Designing a minibinder against a cyanobacterial cupin

A tyrosine projects from a helix of the target, a cupin from Cyanophyceae, with an arginine beside it and loops rich in aromatic and acidic residues nearby. An 88-residue helical minibinder is modelled against this site.

Target sequence, possibly one domain of the protein: MHHNWLVTDDGQYRPFGHPHSLEPGQYYRLYRFLTDVEDILATFHDDISRIEAITPLVRKLLSSSYWLKTTALTPDPEKGWASRDLYQEHEFPLTLQMVTWLPGPEIAPKTYDTWGILALVSGQMRHELGGPSLGVDPPQPEPFTQDLILNPGDVIAFTHHTRHRRITLGETPTVALALYGAPHLRP

Starting binder: MSFEELLKLVRELFRQVAEKVLGLEGVSEEEAKKVADRYISIVIEITFEKMEEMGVSDEQGLEVRRLLRKLRLEIAQRLREKFARERR

The two are predicted to dock like this:
Amino acid sequence: MHHNWLVTDDGQYRPFGHPHSLEPGQYYRLYRFLTDVEDILATFHDDISRIEAITPLVRKLLSSSYWLKTTALTPDPEKGWASRDLYQEHEFPLTLQMVTWLPGPEIAPKTYDTWGILALVSGQMRHELGGPSLGVDPPQPEPFTQDLILNPGDVIAFTHHTRHRRITLGETPTVALALYGAPHLRP
Amino acid sequence: MSFEELLKLVRELFRQVAEKVLGLEGVSEEEAKKVADRYISIVIEITFEKMEEMGVSDEQGLEVRRLLRKLRLEIAQRLREKFARERR
């Protein structure tokens, strides 16, 4: 059973959508996926509606495109991650990439000014959430108060301004498909 | 059909859409945009049907998608220019 998790800026993990099973024999090409996603963006304008409509398409793309795993880059060990854009176009409003994270050095926490969908293809990841920043004196990094273990086939999606950290578990790299609601983002 | 023939077909279909939409009379700019969007949707679906029949590569499919987007933006620009000239 593969899970979909939604995170909003209130620091909670919530399941969404329906349990998924394999869809036999159907092919779903990247050019159709990109077109369908653009149609969804034109129809829905809030993060949650977009995430809920797009996530099934991400799963459909992955189940139809086993070659995507083979496009992942091997990161420089000092950097600890690498990404490869699957599609680039002038004024395209999204980032779509395959990302690889190595085990070892902790990746700095991230906050994005947009929504995103991360679908694990291989490896295992601990996802951690930070709480909202409150005015304290002196300022301190906010603690990560919740976590979740993601396995291959799991999806985690997040709304604007979610602060989170991702930690590769075990001895093998984590590979994922990432879709972000703004162009030119880094993992 | 060949991939080059497909590209020629797409360009011709968009030329026909441009002719029809830019030739509309007695409509607002918003109405013209809706008509353009409807015709463009039809062209896109025809194109994707042909691509599926031909079994295009992913690289070829993305090339056609870039062309479709470019041509749609060109029609949108020509509509803006037309209605800017027609304002009092």

Nothing here is measured: the structures are computed, and the effect of each edit is inferred from how a model rates the predicted interface. Each variant is made from the best design so far, the incumbent, and compared with it. All edits are in the binder.

At the start, the binder's Phe48 and Met51 in helix 2, and Leu62 and Arg65 in helix 3, gather around that tyrosine, the target's Tyr31. The binder's Glu45 and Asp58 pair with the target's Arg32 and Arg29, while Arg65 and Arg69 face the target's Glu38 and Glu89.

What happens with Phe48Tyr and Met51Ala in helix 2, plus Arg65His and Phe83Tyr in helix 3?

Prediction: The variant ranks lower and is dropped. Tyr48 adds hydrogen bonds to the target's Thr35 and Tyr31 backbone, but the small Ala51 only grazes Tyr31. His65 loses the arginine's packing on Tyr31 and its salt bridges to the target's Glu38 and Glu89. Position 83 stays off the interface. Thinner cover of Tyr31 and lost charge pairing may be responsible, though no edit is isolated.

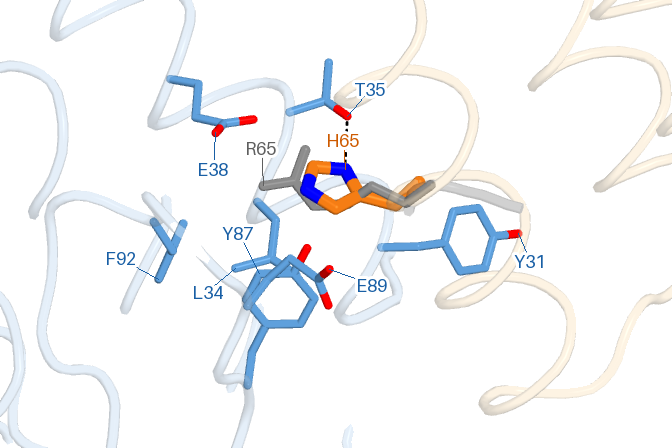
Arg65His, with the old side chain gray, the new one orange and target residues blue, including Tyr31, Glu38 and Glu89. Here and below, any dashes link polar atoms that lie close in one sampled model; the text counts only contacts that most of the models share.

How does Glu45Leu, in helix 2, fare?

Prediction: It is expected to weaken binding, so the starting design remains the incumbent. Glu45 forms a salt bridge with the target's Arg32, whereas leucine makes no lasting contact. The likely cost is a charge pair lost with nothing gained in return.

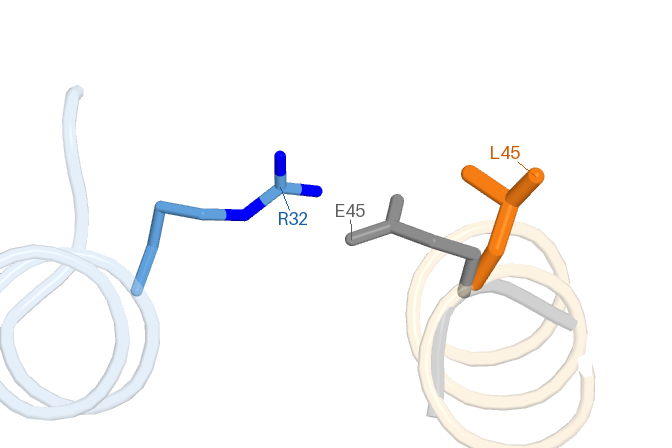
Glu45Leu beside the target's Arg32.

What about Phe48Tyr together with Asp58Glu in helix 3?

Prediction: This pair comes out ahead and becomes the incumbent. Tyr48 keeps the ring's packing on the target's Tyr31, Arg32 and Thr35, and its hydroxyl allows a hydrogen bond to Thr35. Glu58, one carbon longer than aspartate, keeps the salt bridge to the target's Arg29 and also reaches Trp67. Each edit preserves old contacts while adding something, and either or both could explain the gain.

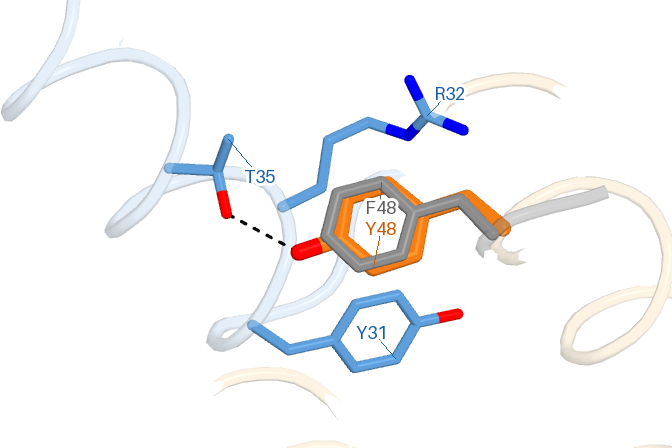
Phe48Tyr with the target's Tyr31, Arg32 and Thr35.

Where do Tyr48Arg and Glu49Gln in helix 2, with Leu62Phe and Arg66Lys in helix 3, leave the design?

Prediction: It ranks far lower, and the model cannot place it reliably. In the incumbent, positions 49 and 66 contribute little contact, while Tyr48 and Leu62 both rest on the target's Tyr31. Arginine at 48 would bring positive charge near the target's Arg32, and phenylalanine may be too bulky at 62. These are suspicions only, and the incumbent stays.

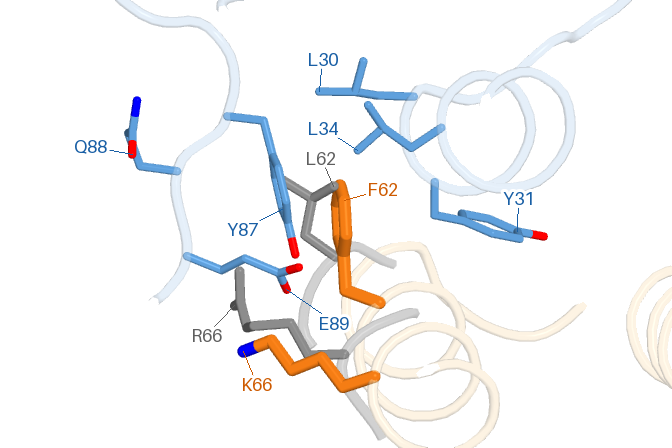
Leu62Phe and Arg66Lys near the target's Leu30, Tyr31, Tyr87 and Glu89.

What follows from Ser57Gly in the loop before helix 3, with Arg65Lys, Arg69Ser and Arg72Phe in that helix?

Prediction: The variant falls far behind, with no trustworthy bound arrangement. Ser57 and Arg72 only brush the incumbent's target, but Arg65 pairs with the target's Glu38 and Glu89, and Arg69 with Glu89. Lysine keeps the charge without arginine's flat hydrogen-bonding end, and serine has neither charge nor reach. Remodelling this basic face plausibly matters, although blame cannot be divided.

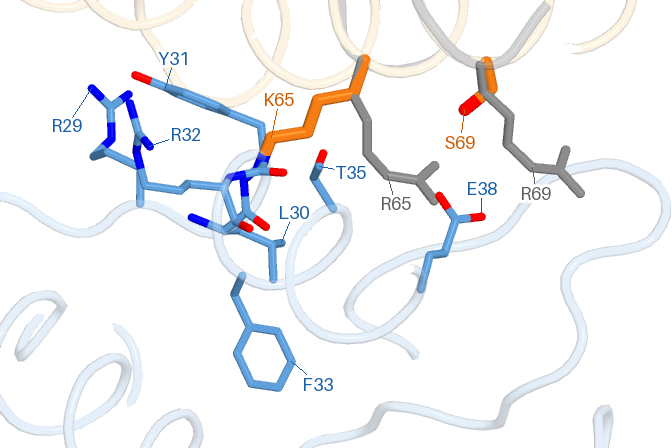
Arg65Lys and Arg69Ser, laid onto the earlier design's pose, near the target's Tyr31, Thr35 and Glu38.

What is the effect of Tyr48Thr with Arg65Phe?

Prediction: Together they are predicted to be harmful and are not kept. Thr48 still touches the target's Arg32 but gives up Tyr31 and Thr35. Phe65 lies against the target's Leu34, Thr35, Glu38, Tyr87 and Phe92, yet loses the arginine's salt bridges and its contact with Tyr31. A ring evidently fits at 65 in the model, but both positions let go of Tyr31, which may outweigh the new packing.

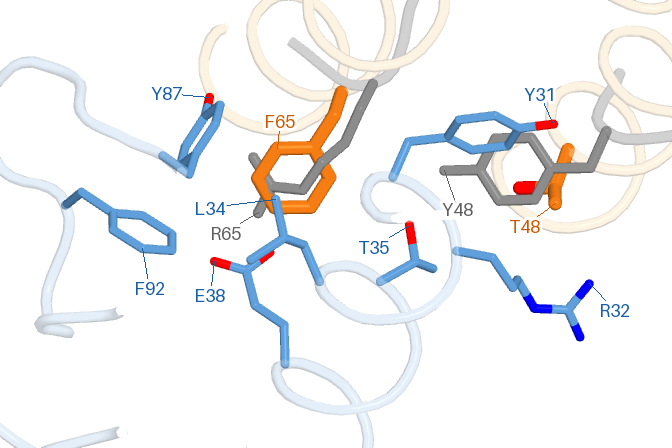
Arg65Phe and Tyr48Thr among the target's Tyr31, Arg32, Thr35, Tyr87 and Phe92.

How does the design respond to Leu62Lys alone?

Prediction: Binding is predicted to weaken greatly, and the incumbent stands. Leu62 nestles among the target's Leu30, Tyr31 and Tyr87; with lysine, no dependable pose emerges. Burying a charge among nonpolar groups is costly, which probably explains why one edit does so much damage.

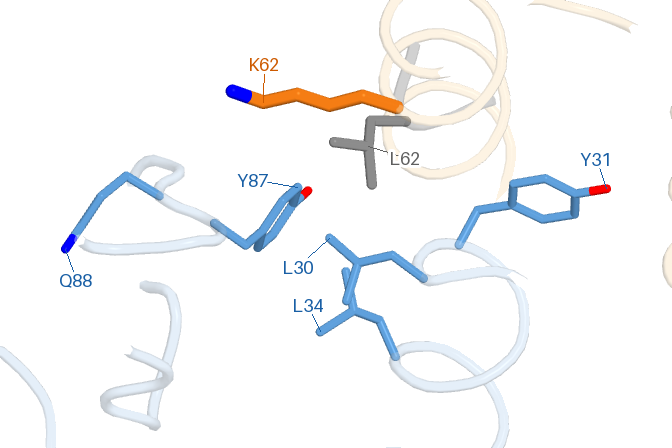
Leu62Lys, laid onto the earlier design's pose, with the target's Leu30, Tyr31 and Tyr87.

And Leu79Ile, further along helix 3?

Prediction: The ranking is essentially unchanged, and the edit is not adopted here. Neither side chain makes steady contact with the target, so exchanging similar hydrophobic residues seems to leave the interface alone.

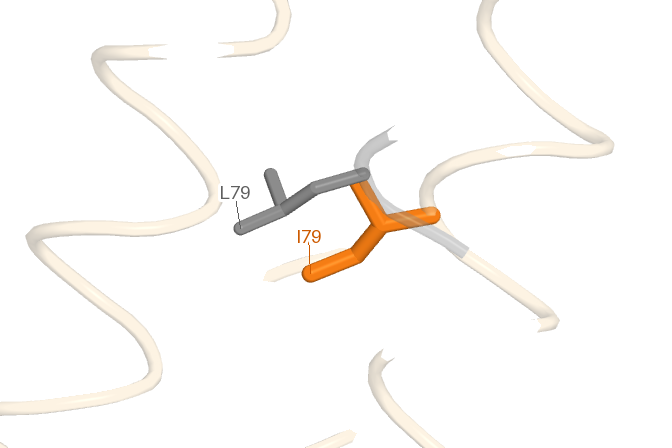
Leu79Ile, with no target residue close enough to draw.

What comes of Ile44Asn in helix 2, combined with Glu58Ala, Leu62Gln and Arg69Ser?

Prediction: This variant ranks much lower and is discarded. Its position on the target is too uncertain for new contacts to be read. The edits remove the side chains that pair with the target's Arg29 and Glu89, and make polar both the residue grazing Thr35 and the one lodged against Leu30, Tyr31 and Tyr87. Gln62 is a reasonable suspect given the lysine result, but is not tested alone.

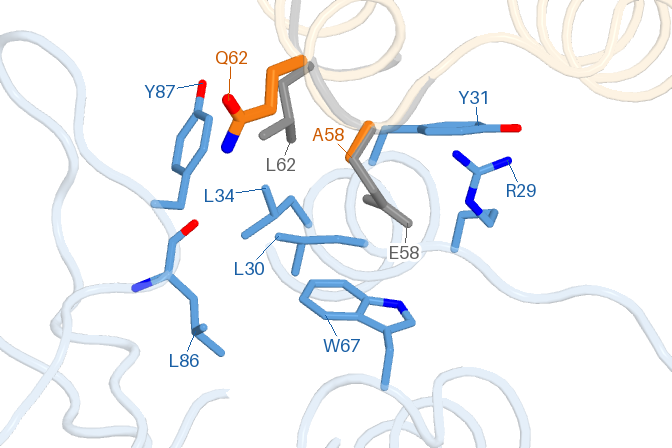
Leu62Gln and Glu58Ala, laid onto the earlier design's pose, near the target's Arg29, Tyr31, Trp67 and Tyr87.

What do Lys20Arg in helix 1, Thr47Val in helix 2, Arg66Ala and Leu79Ile do together?

Prediction: They rank higher, and all four pass into the new incumbent. Positions 20, 47 and 79 have no steady target contact before or after. Arg66 skims the target's Tyr87, Gln88 and Glu89, and alanine skims only Glu89. Elsewhere, the binder's Arg65 gains a hydrogen bond to the target's Thr35. The contacts do not clearly explain the gain; Leu79Ile was neutral alone, and the others are not separated.

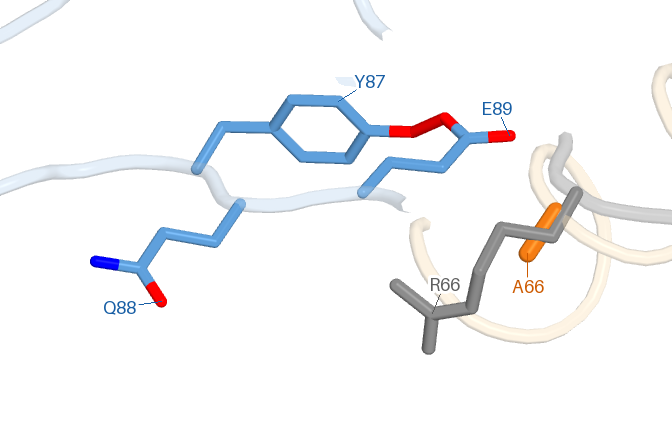
Arg66Ala beside the target's Tyr87, Gln88 and Glu89.

What does Arg69Phe do in helix 3?

Prediction: It comes out far behind and is set aside. In this incumbent, Arg69 forms salt bridges with the target's Glu38 and Glu89 and hydrogen bonds to the backbone of His90 and Glu91. Phenylalanine leans on Glu38 and Glu89 but can supply none of those bonds. This acidic spot appears to want a positive partner.

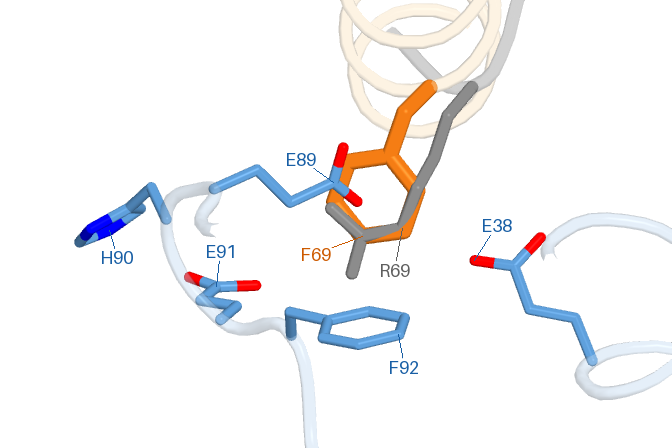
Arg69Phe with the target's Glu38, Glu89, His90 and Glu91.

How does Glu52Val, in helix 2, compare?

Prediction: Valine ranks lower, leaving the incumbent in place. Both side chains pack against the target's Tyr27, so the local contacts offer little explanation. The binder's Arg65 loses its hydrogen bond to the target's Thr35, and valine suits helices less well than glutamate, but neither is an established cause.

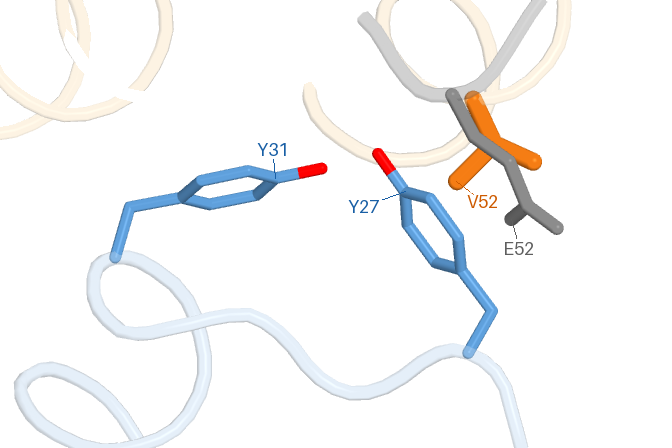
Glu52Val near the target's Tyr27 and Tyr31.

What happens with Arg69Leu?

Prediction: This edit is predicted to weaken binding and is not kept. Leucine makes only glancing contact with the target's Glu38 and Glu89, and the arginine's salt bridges and backbone hydrogen bonds disappear. The setback is smaller than with phenylalanine, but both suggest that nonpolar bulk cannot replace charge here.

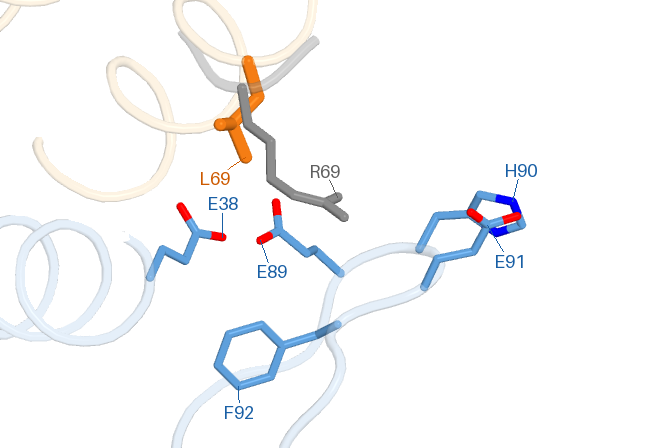
Arg69Leu with the target's Glu38, Glu89, His90 and Glu91.

What about Arg65Tyr on its own?

Prediction: Tyrosine is predicted to strengthen binding, and this variant takes over as incumbent. It gives up the arginine's salt bridges and its hydrogen bonds to the target's Thr35 and Tyr87. However, it keeps the packing on Tyr31, Leu34 and Tyr87, extends it to Thr35, Glu38 and Phe92, and hydrogen bonds to Glu38. The binder's Arg69 loses its bonds to the target's backbone but still pairs with Glu38 and Glu89.

Broad packing with a polar tip seems to suit this partly hydrophobic, partly acidic place. His65 and Phe65 lacked both the Tyr31 contact and the hydrogen bond to Glu38, though each came with other edits.

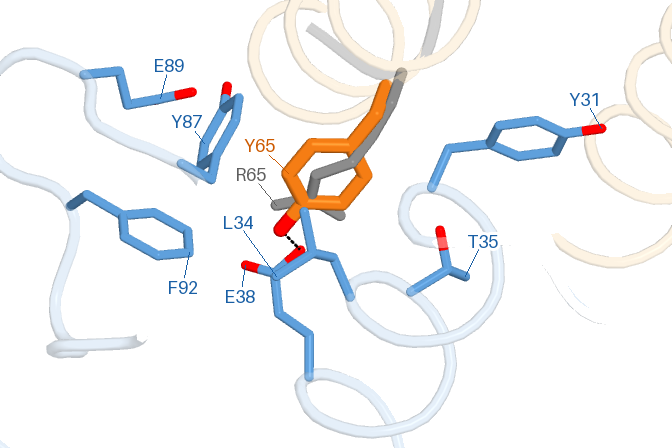
Arg65Tyr among the target's Tyr31, Leu34, Thr35, Glu38, Tyr87 and Phe92.

How do Glu45Leu and Glu52Arg fare as a pair?

Prediction: They come out about level, so the incumbent is retained. Leu45 trades the salt bridge to the target's Arg32 for a faint touch, while Arg52 packs on the target's Tyr27 as glutamate did. Since Glu45Leu alone ranked lower earlier, either Arg52 compensates or the changed design depends less on that bridge.

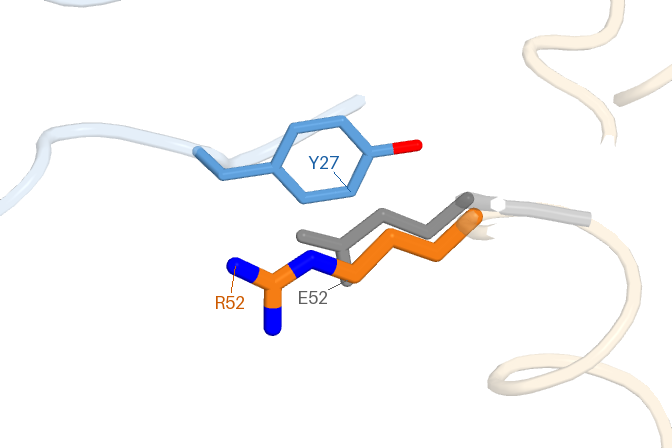
Glu52Arg beside the target's Tyr27.

The best design overall is the Arg65Tyr variant, which also carries Lys20Arg, Thr47Val, Phe48Tyr, Asp58Glu, Arg66Ala and Leu79Ile. It ranks far higher than the start, and its interface is predicted with confidence.

Final binder: MSFEELLKLVRELFRQVAERVLGLEGVSEEEAKKVADRYISIVIEIVYEKMEEMGVSEEQGLEVYALLRKLRLEIAQRIREKFARERR

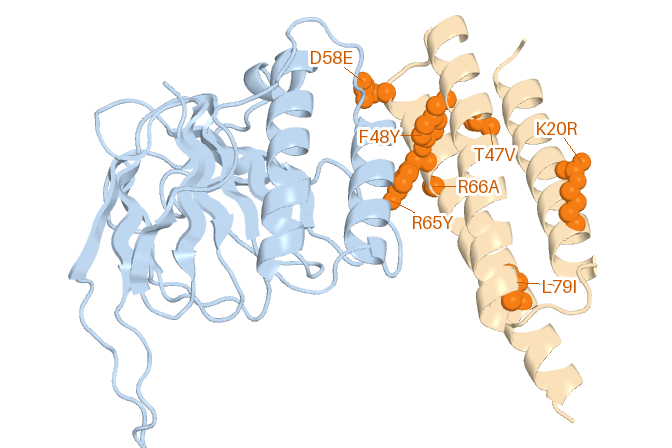
The final complex, with the target pale blue, the binder pale orange and side chains that differ from the start as orange spheres.

The predictions favor a binder that surrounds the target's Tyr31 with Tyr48, Met51, Leu62 and Tyr65. Leucine suits position 62, and tyrosines at 48 and 65 combine packing with hydrogen bonds to the target's Thr35 and Glu38. The evidence is direct at 62 and 65, but comes from combined edits at 48 and 51.

Around this core, they favor complementary charge, above all Arg69 against the target's Glu38 and Glu89. Glu58 meets the target's Arg29, Glu45 meets Arg32 but appears more negotiable, and Arg72 meets Asp39, a pairing never tested alone. The predictions argue against lysine at 62, nonpolar residues at 69, valine at 52 and, less certainly, smaller side chains that uncover Tyr31.